Interviewer: How does the starting design, a 67-residue minibinder, sit on its target, a DUF4325 domain-containing protein from Methanosphaera?

Target: MKKIILNEIYSSHLEMSFTAEDLFTNQINNNDFSEIIIDFTGITFMSLSFTQEYVYQKTHTSKKITEIKMHEDIKPMLELVEKREK

Starting binder: SPEEVRLVKAFIKATKKYIAYLKAVLAELAKMGGDPKARAEFKQKSEILPMIQGQLAYLQALLKEIS

Predicted structure:
């Protein structure tokens, strides 16, 4: 199991789709761990572009993704994109 | 659906808050024209602002469609 703390690697504001691409390419899919924990501590904004790419990548990875410590202000962003991607 | 309307409204609120933040930061950075770090951040944020404004317009149109 590998834990990724987004604010330690990136920014408190996740604004660009390429940030989600980098997350999956260089942090999640670059190792042999089967389970990845993504820690959202300190993340206060996610753009539509980032969130759309994040959900796309999450649904296409072979890894088990567990999301923790997501602020209430950003949960609706993720929920909306996940609901509409189906 | 009422849940989807609630989520879109929440996302609109967060987007408006972030636009206001970006505008305030850009205004402060403009006063620091001689600092190379401030100039770089100004360029980055000035490129992001129209993208987030486009997101707001998209979400507002979506809200109208589903309401």
């Amino acid at each position: 199991m590998k834990k990724i703390i987004l604010n330690e690697i990136y920014s408190s504001h996740l604004e660009m789709s390429f940030t989600a691409e980098d997350l999956f390419t260089n942090q999640i899919n670059n190792n042999d761990f089967s389970e990845i924990i993504i820690d959202f501590t300190g993340i206060t904004f996610m753009s539509l572009s980032f969130t759309q790419e994040y959900v796309y990548q999450k649904t296409h990875t072979s890894k088990k993704i567990t999301e923790i410590k997501m602020h209430e202000d950003i949960k609706p962003m993720l929920e909306l994109v996940e609901k509409r991607e189906k | 659906s009422p849940e989807e309307v609630r989520l879109v409204k929440a996302f609109i609120k967060a987007t408006k808050k972030y636009i206001a933040y970006l505008k305030a930061v850009l205004a402060e950075l403009a006063k620091m024209g001689g600092d190379p770090k401030a100039r770089a951040e100004f360029k980055q944020k000035s490129e992001i602002l129209p993208m987030i404004q486009g997101q707001l317009a998209y979400l507002q149109a979506l809200l109208k469609e589903i309401s």

Designer: It uses two helices. On the first, Leu7, Val8, Ala10 and Phe11 cover a hydrophobic patch formed by target Leu48, Pro76, Met77 and Leu80, while Tyr18 lies against target loop residues His13, Glu15 and Phe45. The second runs from Ile48, beside target Glu15, to Leu62, beside target Arg84. All structures and binding outcomes here are computer predictions, not measurements.

Interviewer: With that as the baseline, would A20E be a step backward?

Designer: No, predicted binding more or less stands still. Neither alanine nor glutamate at this first-helix position keeps contact with the target, so the baseline stays.

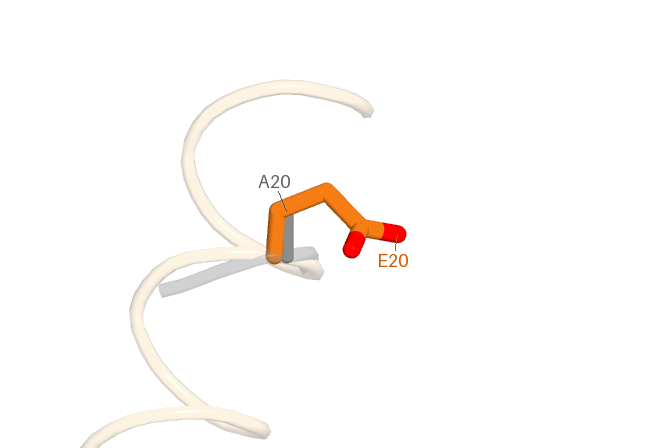
A20E, with the old side chain gray and the new one orange; target residues, blue in other close-ups, are too distant to draw. Throughout, dashed lines are the polar contacts of just the one model drawn; only those that persist from model to model count as bonds in the text.

Interviewer: Would L7Y be a gain or a loss for binding?

Designer: A predicted loss. Binder Leu7 rests against target Pro76, Glu79, Leu80 and Lys83. Tyrosine adds a hydrogen bond to Glu79 but gives up Lys83, so its ring may fit this surface less well than leucine does.

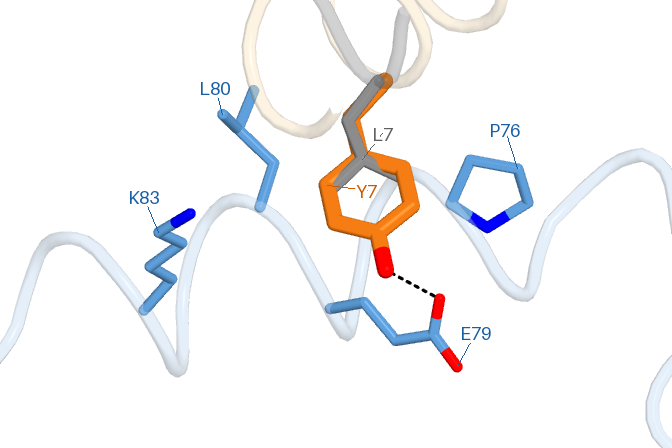
L7Y beside target Pro76, Glu79, Leu80 and Lys83.

Interviewer: Tag the L7Q candidate: better, worse or tie.

Designer: Worse, as modelled. Glutamine also hydrogen-bonds to target Glu79, but no longer packs against it or Lys83. Both swaps suggest that this bond cannot repay the loss of leucine's fit.

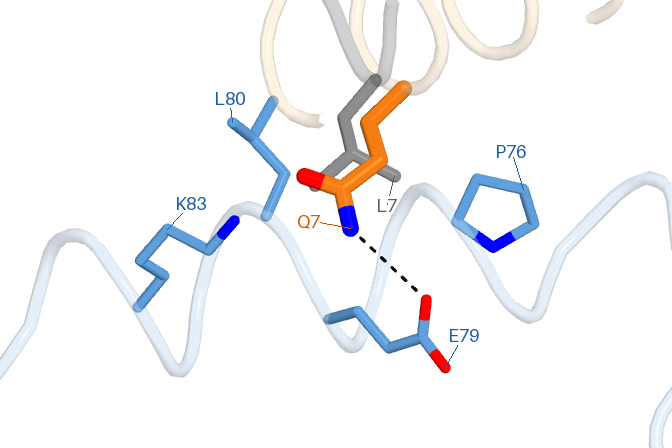
L7Q with target Pro76, Glu79, Leu80 and Lys83.

Interviewer: Would F11Y set the binder back?

Designer: No, it is a predicted step forward. The ring, on the first helix, stays against target Leu48, Met77 and Leu80, and the residue now hydrogen-bonds to the backbone of target Met46, Ser47 and Leu48. The hydroxyl probably helps by finding polar partners without sacrificing packing. Tyr11 enters the baseline.

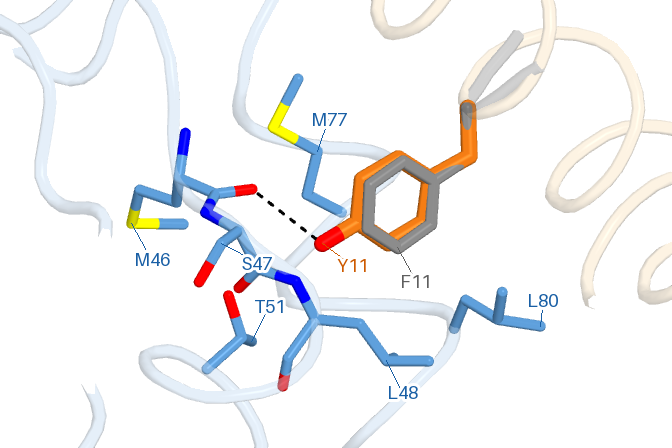
F11Y among target Met46, Ser47, Leu48, Thr51, Met77 and Leu80.

Interviewer: Is Q55H a gain or a loss?

Designer: A computed gain. On the second helix, Gln55 touches target Ser47 and Leu48 and hydrogen-bonds to the Leu48 backbone. Histidine lies against Leu48 and Ser49, bonding to the latter. Binder Tyr11 also picks up a hydrogen bond to target Thr51, while binder Ile52 eases off target Phe45. A compact polar ring may seat this region better. His55 is carried forward.

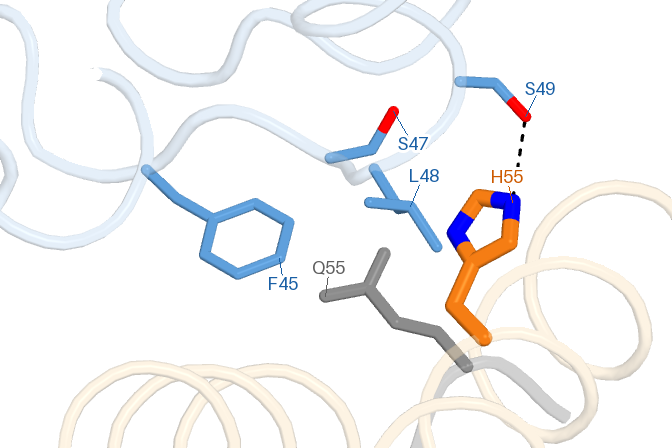
Q55H near target Phe45, Ser47, Leu48 and Ser49.

Interviewer: Better, worse or tie for V8T?

Designer: A tie in the predictions. Binder Val8 leans on target Leu80, which the similarly sized but more polar threonine only grazes. That contact seems to matter little. The baseline keeps valine.

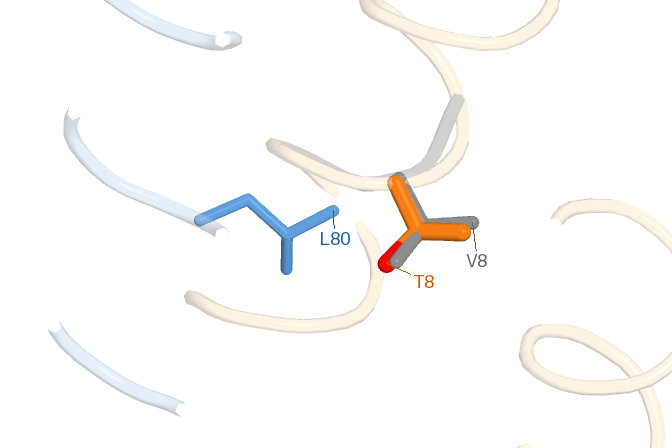
V8T next to target Leu80.

Interviewer: Would L7Q, I48Q, M51K and I52R together be a step backward?

Designer: Yes, expected binding worsens sharply. In the baseline, Leu7 covers the patch around target Leu80, Ile48 and Met51 meet target Glu15 and Met16, and Ile52 brushes target Phe45 and Ser47. The candidate cannot be placed reliably, so its contacts are unknown. Making all these hydrophobic residues polar or charged plausibly removes too much packing, though only L7Q is seen to hurt alone.

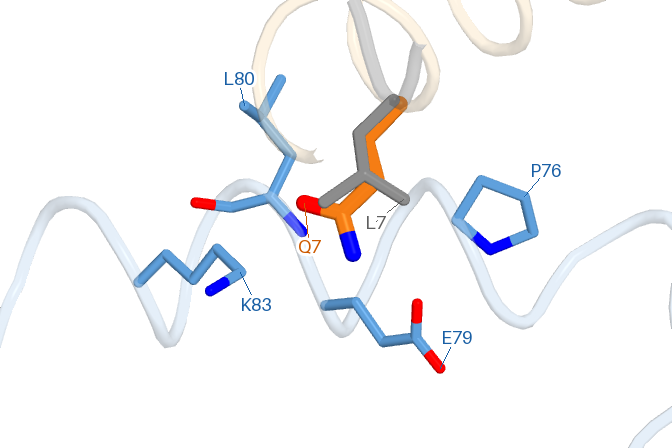
L7Q laid onto the earlier design's pose, with target Pro76, Glu79, Leu80 and Lys83.

Interviewer: Do V8T, Y11F, E28K and H55Q add up to a gain or a loss?

Designer: A modelled loss. Binder Phe11 lacks the tyrosine's hydrogen bonds, and Gln55 trades the bond to target Ser49 for its old one to the Leu48 backbone. Thr8 skims target Leu80, and binder position 28 stays out of contact. Undoing both earlier gains is the likely cause, but their shares cannot be separated here.

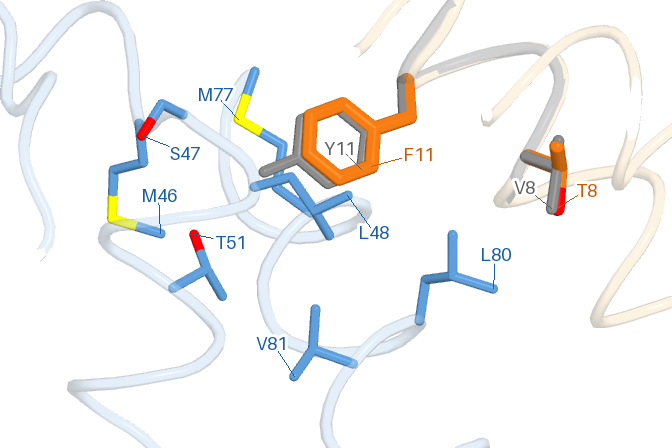
Y11F and V8T with target Met46, Ser47, Leu48, Thr51, Met77 and Leu80.

Interviewer: How would you tag E3A, I52Y, L59I and L62T?

Designer: Far worse by prediction, with no dependable bound arrangement. Removing binder Glu3 should ease repulsion from target Glu79. However, tyrosine adds bulk at position 52 near target Phe45, and positions 59 and 62, near target Leu80 and Arg84, get side chains that branch close to the backbone. The second helix may fit poorly, but no single swap can be blamed.

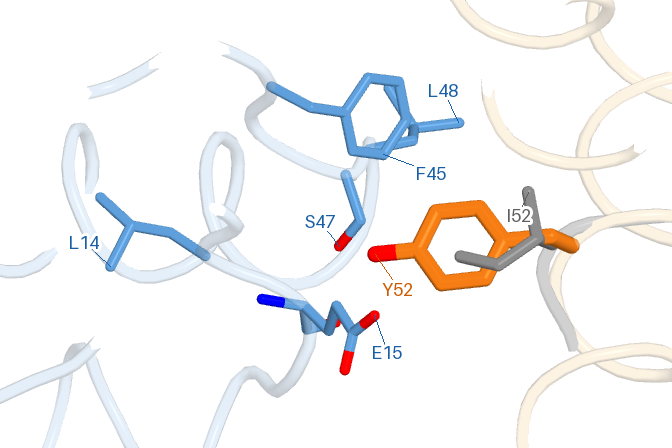
I52Y overlaid on the earlier pose, near target Leu14, Glu15, Phe45, Ser47 and Leu48.

Interviewer: Would L59F be a step backward?

Designer: Yes, predicted binding falls a long way. Binder Leu59 only just reaches target Leu80, whereas phenylalanine presses on Leu48, Met77 and Leu80. Although binder Ile52 regains target Phe45, Tyr11 loses its packing with Leu48 and Leu80 and its bond to target Thr51. The new ring appears to compete with Tyr11 for the same space.

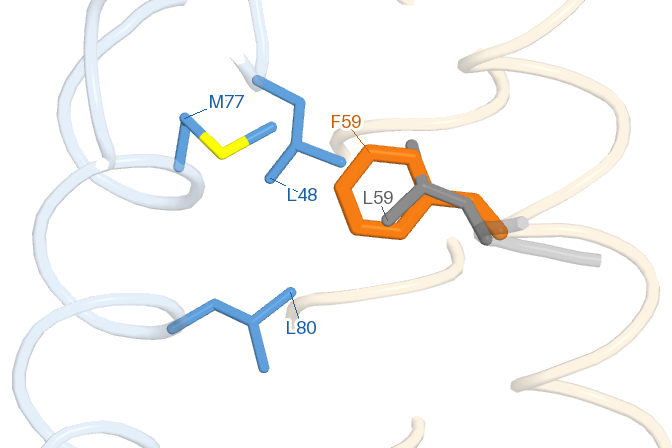
L59F against target Leu48, Met77 and Leu80.

Interviewer: Gain or loss for L7V, Y18R, I48R and Y58L?

Designer: A large computed loss. The swaps shorten binder Leu7, remove the Tyr58 ring from target Leu48, and replace Tyr18, which hydrogen-bonds to target Glu15. Arginines at 18 and 48 might seem suited to that glutamate, but no trustworthy complex emerges to show any pairing. Lost packing is one possible explanation.

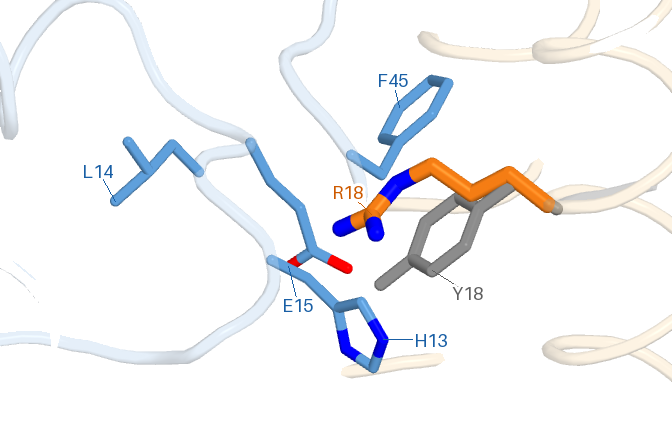
Y18R placed on the earlier pose, with target His13, Leu14, Glu15 and Phe45.

Interviewer: Which tag fits E4D, Y18N, H55M and I66Q?

Designer: Much worse, the predictions say, and the binder's placement is uncertain. Asparagine cannot match Tyr18's broad ring, and methionine is unlikely to replace His55's bond to target Ser49. Binder Glu4 and Ile66, both by target Arg84, change too, so the cause remains unresolved.

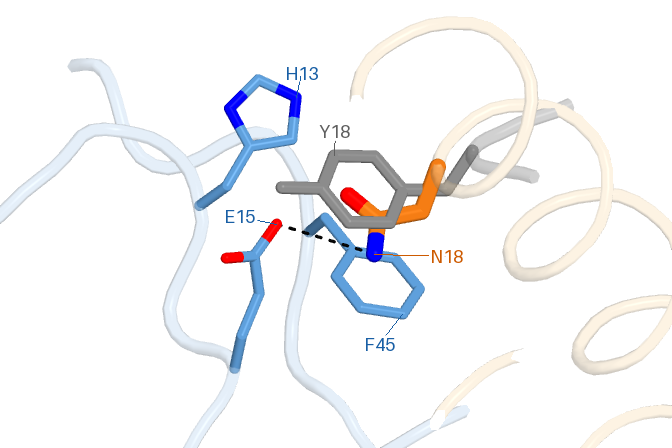
Y18N with target His13, Glu15 and Phe45.

Interviewer: Would E4D alone be a step backward?

Designer: No, modelled binding stays about level. Binder Glu4 forms a salt bridge with target Arg84, and the shorter aspartate pairs with target Lys83 instead. One bridge apparently serves as well as the other. The baseline retains Glu4.

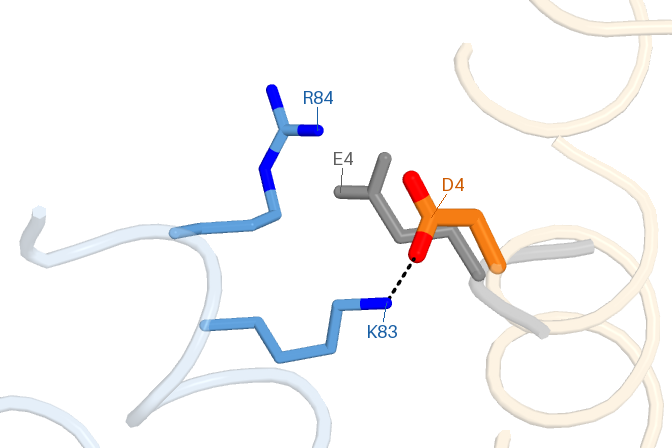
E4D beside target Lys83 and Arg84.

Interviewer: Would L22F bring a gain or a loss?

Designer: An expected loss. Either side chain at this first-helix position only brushes target Glu15, and binder Thr15 gains contact with target Phe45. The contacts do not explain the decline.

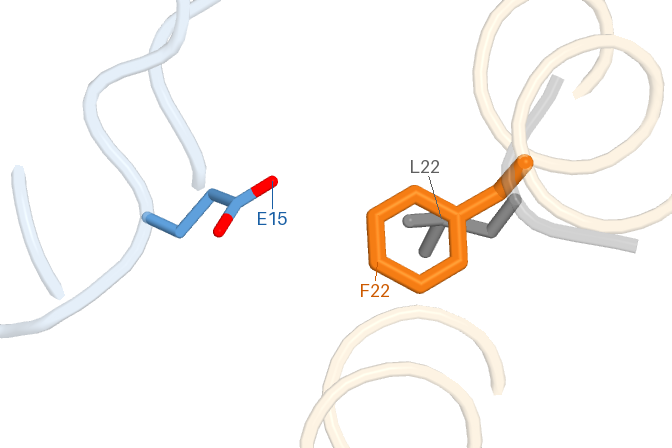
L22F near target Glu15.

Interviewer: Tag the candidate with V8Y, A10V, T15K and I52W.

Designer: Far worse, as computed, and without a credible docked position. Every swap enlarges a binder residue facing the target: Val8 at Leu80, Ala10 at Pro76, and Thr15 and Ile52 near Phe45. Crowding is a reasonable guess, though it cannot be pinned on one position.

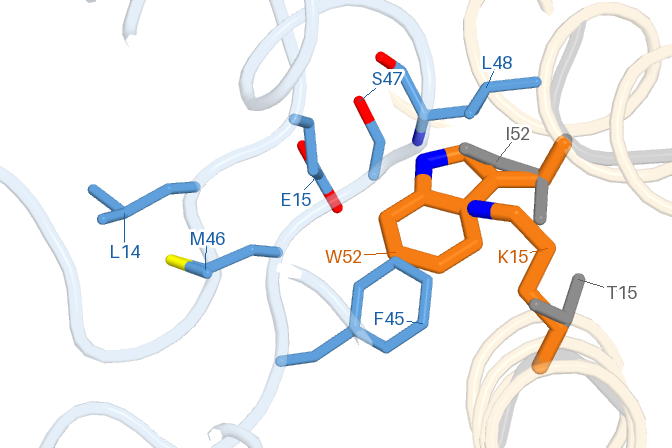
I52W and T15K laid onto the earlier pose, with target Leu14, Glu15, Phe45, Met46, Ser47 and Leu48.

Interviewer: Would V8T, Y11F, P36K and P50A be a step backward?

Designer: No, a step forward in predicted binding, and all four enter the baseline. Binder Phe11 packs against target Ser47, Leu48, Met77 and Leu80 without the tyrosine's hydrogen bonds. His55 loses its bond to target Ser49, Thr8 grazes Leu80, and binder positions 36 and 50 have no lasting target contact before or after. So the contacts offer no clear reason. Proline tends to disrupt helices, and replacing it may steady the second helix, but neither proline swap is tested alone.

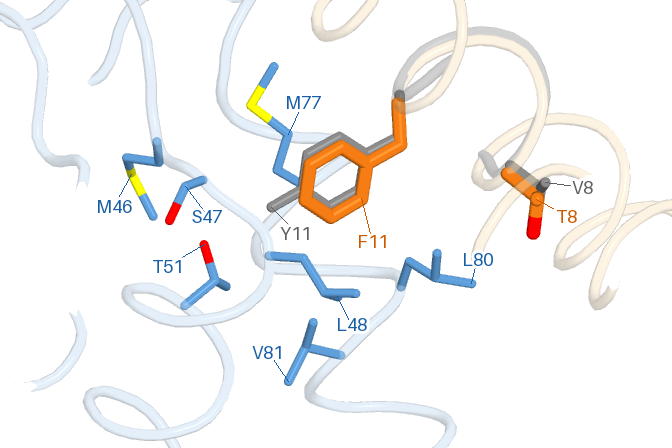
Y11F and V8T among target Met46, Ser47, Leu48, Thr51, Met77 and Leu80.

Interviewer: Are E3T, A14R, I48P and L62Q a gain or a loss?

Designer: A heavy predicted loss. Where binder Ala14 hardly reaches the target, arginine meets Met77 and forms a salt bridge with Asp73. Binder positions 3, 48 and 62 still touch target Lys83, Glu15 and Arg84, respectively, and the repulsion from Glu79 goes. Yet binder Leu7 loses Lys83, and Tyr18 loses a hydrogen bond to target His13. Arginine's bulk or a proline within the second helix may shift the fit.

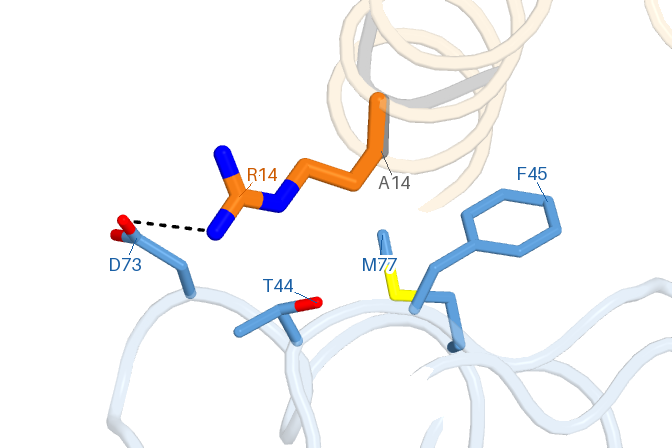
A14R with target Thr44, Phe45, Asp73 and Met77.

Interviewer: Which design comes out best overall?

Designer: The one carrying V8T, P36K, P50A and Q55H, with position 11 back to phenylalanine. It is predicted to bind far better than the start, and its interface is modelled with confidence.

Final binder: SPEEVRLTKAFIKATKKYIAYLKAVLAELAKMGGDKKARAEFKQKSEILAMIQGHLAYLQALLKEIS

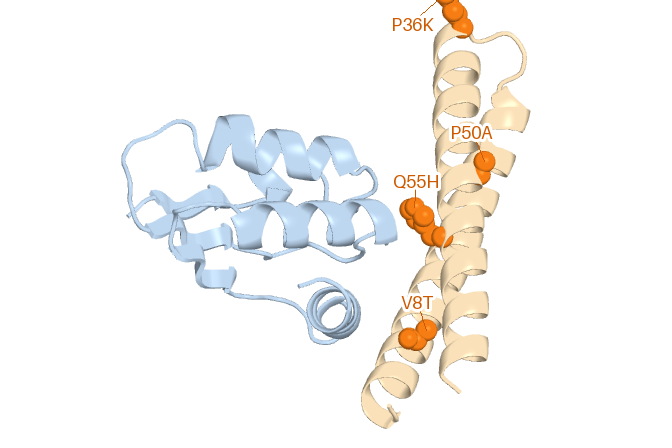
The final complex, with the target pale blue, the binder pale orange and side chains that differ from the start as orange spheres.

Interviewer: What does this target want from a binder?

Designer: The predictions favor leucine at binder position 7 and an aromatic ring at 11, covering the target's Leu48, Pro76, Met77 and Leu80 patch. Tyrosine beats phenylalanine at 11 as a single swap, but the best design does without its hydroxyl. Histidine is preferred to glutamine at 55, against target Leu48 and Ser49, and either acidic residue works at 4, near target Lys83 and Arg84. Keeping Tyr18 against target His13, Glu15 and Phe45 also looks favorable, as does a proline-free second helix with its hydrophobic face intact, though that evidence comes from combined swaps.

They disfavor tyrosine or glutamine at 7, phenylalanine at 22 or 59, and several bulky or charged additions to the interface at once. An extra hydrogen bond, salt bridge or ring contact tends not to help predicted binding when it costs the packing of binder residues 7 or 11.